Interviewer: The target is a phenylacetic acid degradation protein from Anaerolineae: MSDTQWPRYEVFKQDTPNKPHEAVGSVHAADAEMALLNARDVFGRRPKAVSMWVAPATAVFSLTAEEMAANPAWHAPAGPAAAPQPFHLFAKTSQRRSMTFVSHVGSVTAVSAVSAVQQAIGAGLAGEAEVFVWWAIPDAAITRSDPDAAASLFDPALDKTYRQQSHYGFVGPRRRKKT

The starting design is a 75-residue minibinder: SELERELEREYQRLLALLKKYGFENEVNLYDVESTYNAFLELLKRSKSERRKRKAVKVYSAIVEGWEIYMKAESQ

Here is the predicted structure of the unmutated complex.
């Protein structure tokens, strides 16, 4: 509800190296580095995450199966000057009870988010599953937890308040991405 | 295969539509070609005839959507 002060970031969490990143919710933060810190406090508290991604909500292209059915022209061609760039694709394959909204299914190189979804469908990134929601996010819009900073997140915290909140290491707003 | 030829016909139909509506220089060729190639690779790789037929239908719907878009932009 504090949406008027800070940008909203979508948060993705990878629980183990051989599992996909899954959307776990969102946080509000002044920038992506603060979004990662907030996301750790909100979503990374219990089992340690091996990786977290955040992306501004405004960078998320979302397309539901209902939207595609209602509008056959859901995909417009990209203009001739658009350059290909990497996109990460996420899919929701269950309408049932799901704490996980979308899960990462792969990446493609495309000139637009719409084209990235088209390619994901063509490439069968979601396999045989029916997809209820697609998300496409440019790789450039994703800020990732740094492996070095992730190790620091689990170092002993000296601040009493910090230790009460997360038991993660101190990771101030000045933490830098090394990738 | 017959499904690969059908996919190719839909691709050629898209190219003809681009020419018909004057969009040949208004679209990104990477977009047009990469989408087609993704579906073609699925047809070459997949062992499921049901999956391949569904893919061709999806590609045809994409071509139809581009046509609707071009008609709307030409008004």

How does it sit?

Designer: All structures and binding outcomes here are computed, not measured. The binder's second helix lies along the target's S115 to A123 stretch, with N28 hydrogen-bonding to the target loop from A78 to A82. Its third helix meets target P72 to P77 and, through R51, E128. This design is our first baseline, and every substitution is in the binder.

Interviewer: The first trial changes A to G at position 38 and Y to F at 69. What happens?

Designer: Predicted binding is reduced. In the second helix, A38 rests against target Q119 and G122, whereas glycine only grazes the surface. In the third, F69 keeps target A76 but loses P77. Either loss could matter.

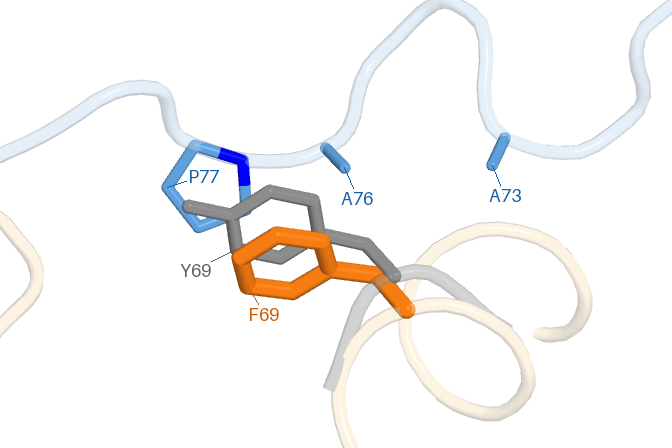
Y69F near target A73, A76 and P77, with the old side chain gray, the new one orange and target residues blue. Each close-up shows one of several predicted models, with close polar atoms joined by dashes; a bond that most other predictions lack is treated as absent in the text.

Interviewer: And A to I at position 38?

Designer: It is predicted to bind far worse, with no reliable placement. Isoleucine is probably too bulky where the helix passes so close to target G122.

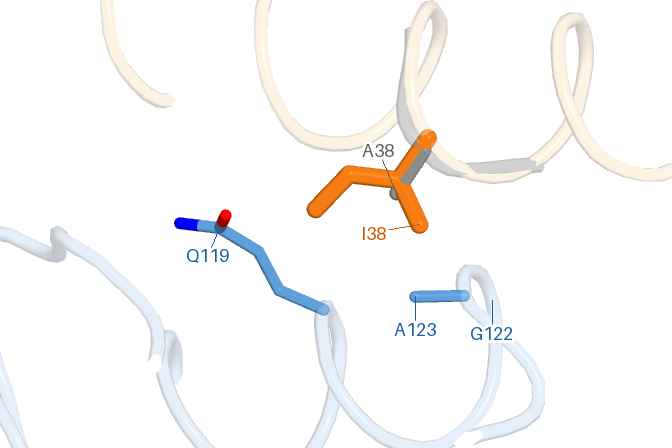
A38I laid onto the baseline pose, with target Q119, G122 and A123.

Interviewer: What about G to Q at position 65?

Designer: The calculation strongly disfavors it and finds no convincing arrangement. G65, in the third helix, skims target P72, A73 and H75, so a long side chain may not fit.

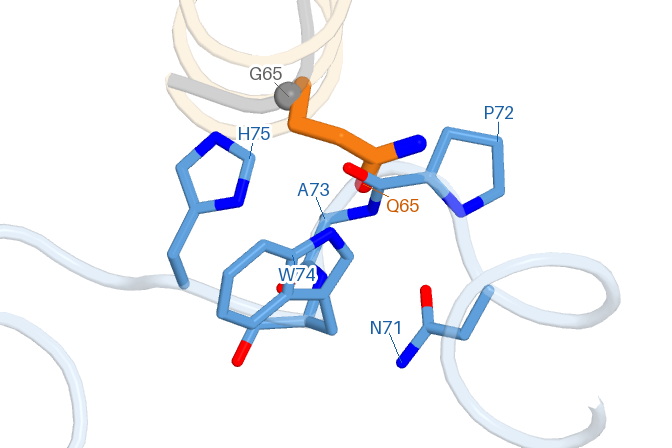
G65Q laid onto the baseline pose, with target N71 to H75.

Interviewer: Y to I at position 69?

Designer: The modelled interaction gets much weaker, and the pose is uncertain. Tyrosine lies against target A76 and P77. Flat rings stack well on proline, which branched isoleucine may be unable to imitate.

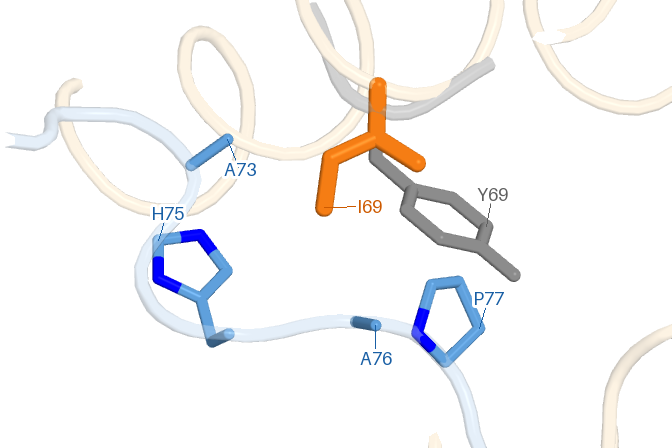
Y69I laid onto the baseline pose, with target A73, H75, A76 and P77.

Interviewer: Take S to N at position 34 with I to Y at 62.

Designer: Predicted binding is sharply reduced, with no dependable pose. S34 in the second helix hydrogen-bonds to target Q119, while I62 in the third nestles against target H75 and Q118. Both replacements are larger, and either might crowd its site.

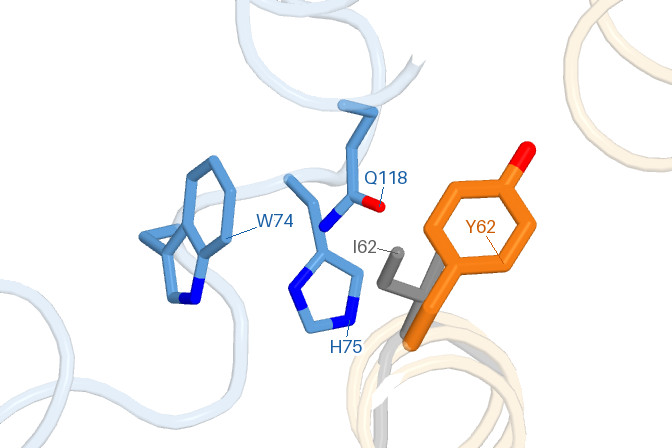
I62Y with target W74, H75 and Q118.

Interviewer: R to N at position 50, with I to V at 68?

Designer: That pair in the third helix is computed to be very unfavorable, and the binder sits differently. I68 touches target P72, but valine has no lasting partner. Neither residue at 50 makes steady contact, so the contacts hardly explain so large a change.

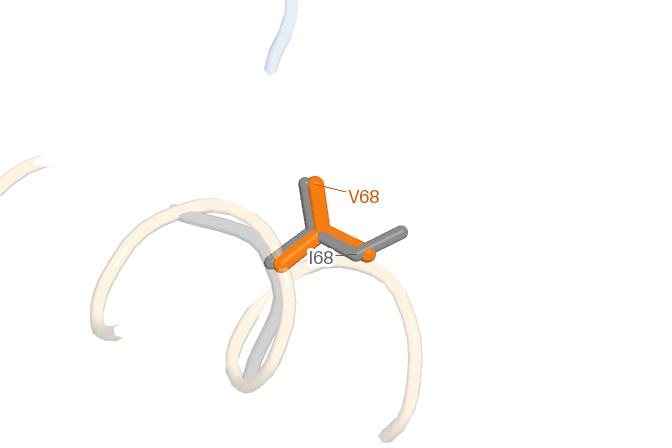
I68V with the old binder laid onto the new pose, and no target residue close enough to draw.

Interviewer: N to K at position 28?

Designer: It is predicted to bind much worse and finds no trustworthy position. Asparagine hydrogen-bonds to the backbone of target G79, P80 and A82. Flexible, charged lysine probably offers this proline- and alanine-rich loop little in exchange.

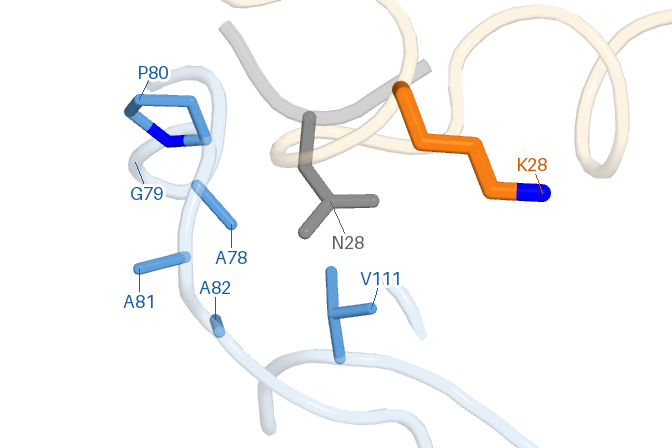
N28K laid onto the baseline pose, with target A78 to A82 and V111.

Interviewer: How about F to Y at position 39 and L to A at 42?

Designer: The modelled interaction gets far weaker. Further along the second helix, Y39 gains hydrogen bonds to the backbone of target Q118 and G122 but gives up phenylalanine's contact with I121. A42 scarcely reaches target G122, which leucine covers. The new bonds may not repay the lost nonpolar contact.

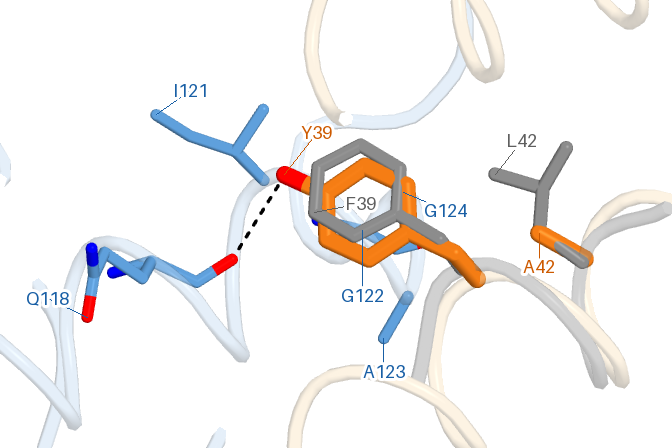
F39Y and L42A with target Q118 and I121 to G124.

Interviewer: V to A at position 27, with N to Y at 28?

Designer: Predicted binding is improved, and this becomes the baseline. Both residues now lean on target A81, although valine's contact with target P77 and asparagine's hydrogen bonds disappear. Those bonds therefore seem replaceable, perhaps by a ring lying against the loop, but neither substitution can be credited alone.

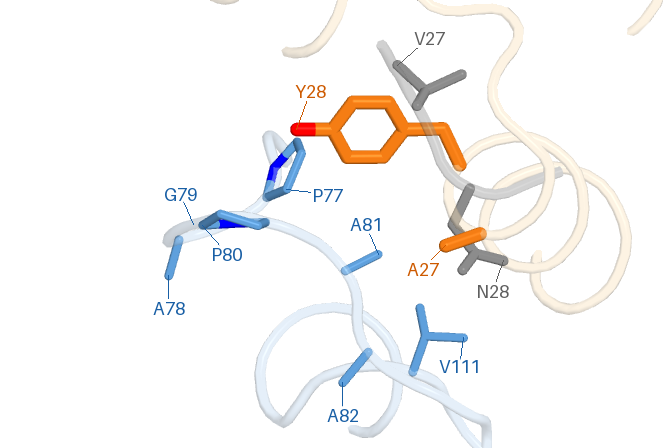
N28Y and V27A with target P77 to A82 and V111.

Interviewer: Y to L at position 30, with I to T at 62?

Designer: The calculation strongly disfavors them. Y30 in the second helix reaches target P84 and V111, while leucine holds neither. T62 keeps target H75 and Q118 and adds a hydrogen bond to H75, but S34 loses its bond to target Q119. Removing the ring is one plausible cause.

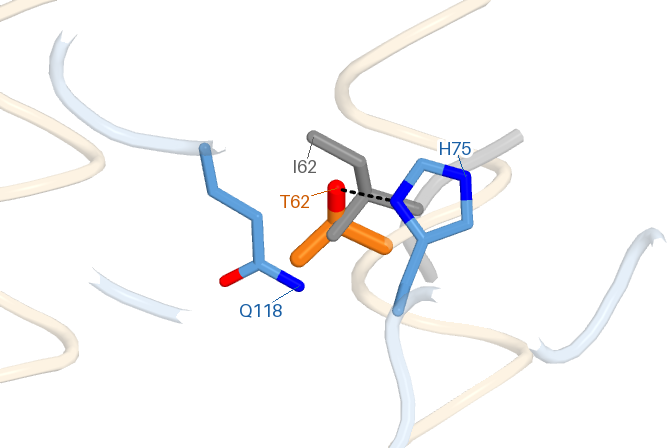
I62T with target H75 and Q118.

Interviewer: And I to Q at position 62 alone?

Designer: It is predicted to bind worse. Q62 retains target H75 and Q118 and adds a hydrogen bond to H75 that involves backbone. The contacts show no clear loss, though a polar amide may be costlier to bury than isoleucine.

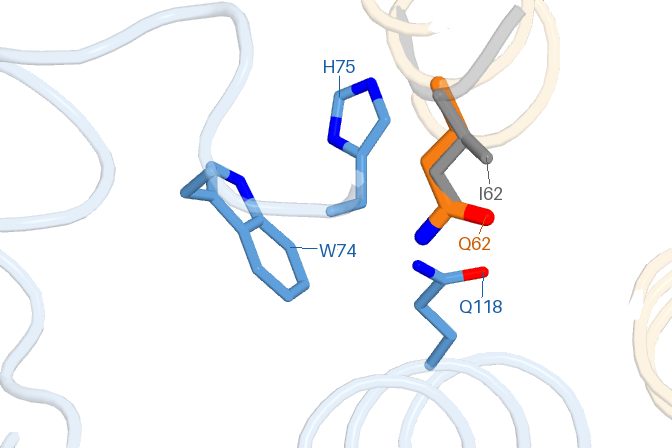
I62Q with target W74, H75 and Q118.

Interviewer: T to I at position 35?

Designer: The modelled interaction gets stronger, so the baseline takes I35. In the preceding baseline, this second-helix threonine only brushes target S115, Q118 and Q119. Isoleucine settles against Q118, probably covering the nonpolar stem of its side chain.

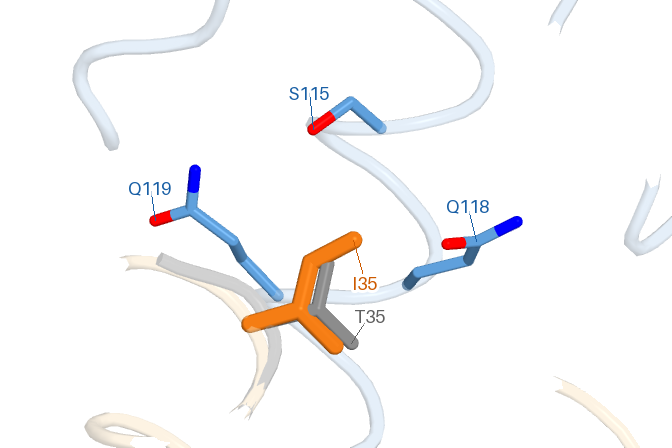
T35I with target S115, Q118 and Q119.

Interviewer: Q to R at position 12, with I to R at 68?

Designer: This is computed to be favorable, and both join the baseline. Position 12, in the first helix, has no steady target contact before or after. I68 has none in the preceding baseline either, and R68 just grazes target P72. The contacts do not explain the gain.

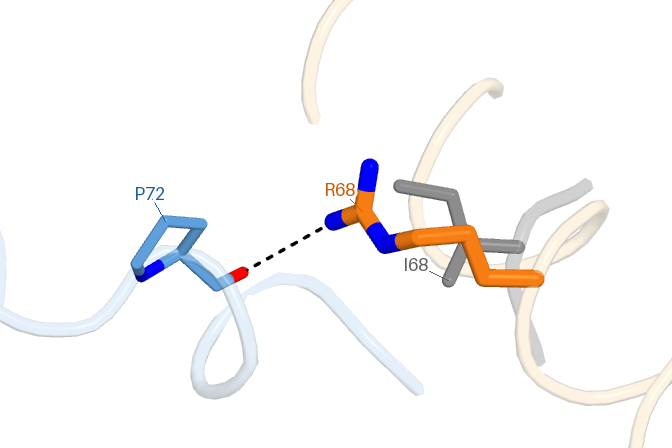
I68R with target P72.

Interviewer: A to V at position 38, with L to E at 42?

Designer: Predicted binding is reduced. V38 still meets target Q119, G122 and A123, and E42 still meets G122. However, F39 loses target I121, and R51 loses a hydrogen bond to the backbone of target G127. Extra bulk or the new charge could be responsible.

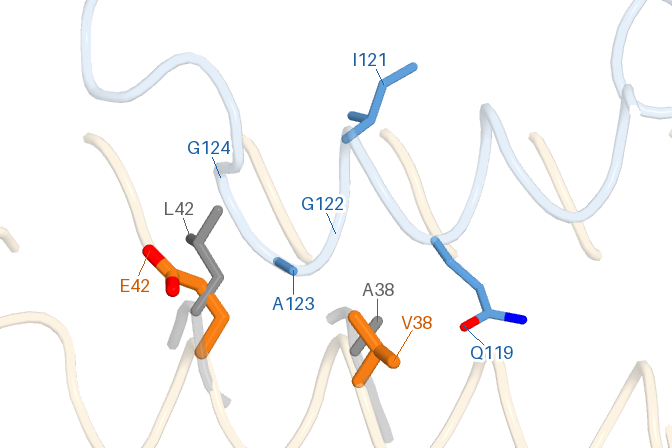
A38V and L42E with target Q119 and I121 to G124.

Interviewer: A to S at position 38?

Designer: Predicted binding is essentially unchanged, and the baseline keeps alanine. Serine touches the same target Q119, G122 and A123, suggesting that size matters more here than polarity.

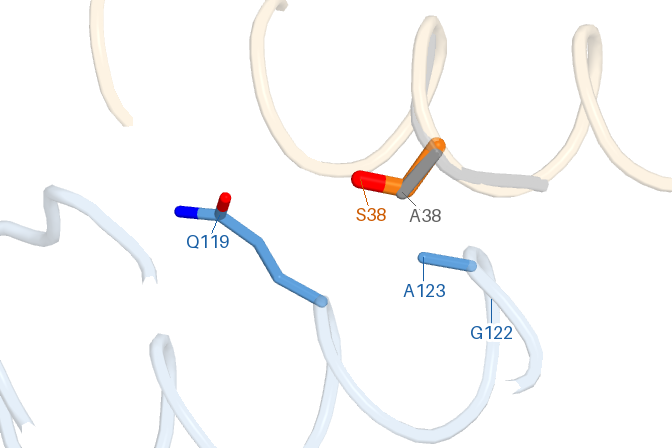
A38S with target Q119, G122 and A123.

Interviewer: A to M at position 27, with R to I at 51?

Designer: The pair is predicted to bind far worse, with no credible placement. Methionine may crowd target A81, which A27 touches. Isoleucine lacks the reach and polar tip with which R51 meets target E128 and bonds to G127. Either could be the cause.

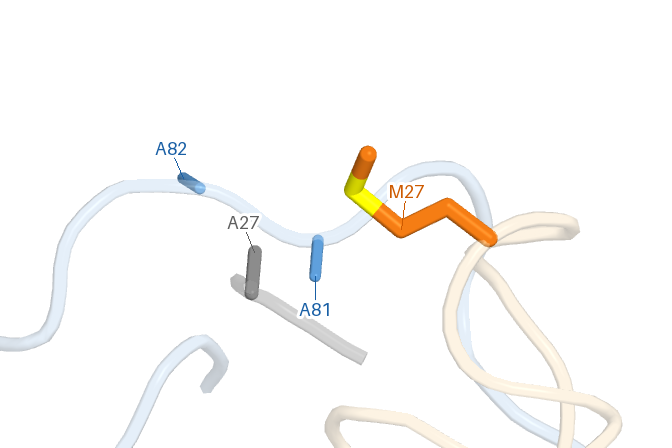
A27M laid onto the baseline pose, with target A81 and A82.

Interviewer: A to Q at position 27, with A to M at 38?

Designer: The calculation heavily disfavors this, and the pose changes. Q27 loses target A81. M38 keeps target A123 but trades Q119 and G122 for V108. Long side chains at these close approaches may force the binder to move.

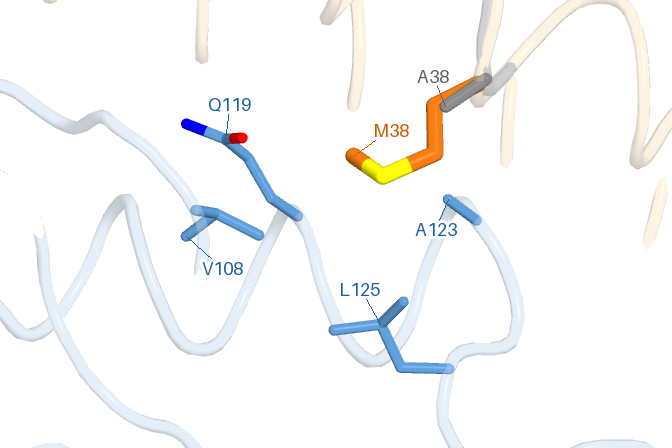
A38M with the old binder laid onto the new pose, and target V108, Q119, A123 and L125.

Interviewer: Which design is best overall?

Designer: The one with A27, Y28, I35, R12 and R68. It is predicted to bind far better than the start, with a confidently modelled interface: SELERELEREYRRLLALLKKYGFENEAYLYDVESIYNAFLELLKRSKSERRKRKAVKVYSAIVEGWERYMKAESQ

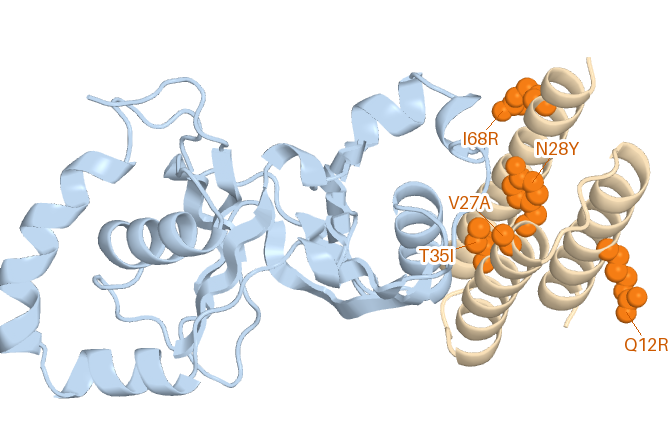
The whole final complex, target pale blue and binder pale orange, with side chains that differ from the start as orange spheres.

Interviewer: What does this target want from a binder?

Designer: The predictions favor small residues where the chains run close: alanine or serine at 38, glycine at 65 and probably alanine at 27. They favor nonpolar cover from I35 and I62 around target Q118, and from F39 and L42 around target G122. Binder Y28, Y30, W66 and Y69 set rings against the target's prolines. Binder D31, S34 and R51 supply hydrogen bonds to target S115, Q119 and G127, although these, like several other preferences, are not tested singly.

The predictions argue against bulk at 38 or 65, lysine at 28 and trading the ring at 69 for isoleucine. They also caution against polar replacements at 39 or 62, where extra hydrogen bonds bring no computed gain.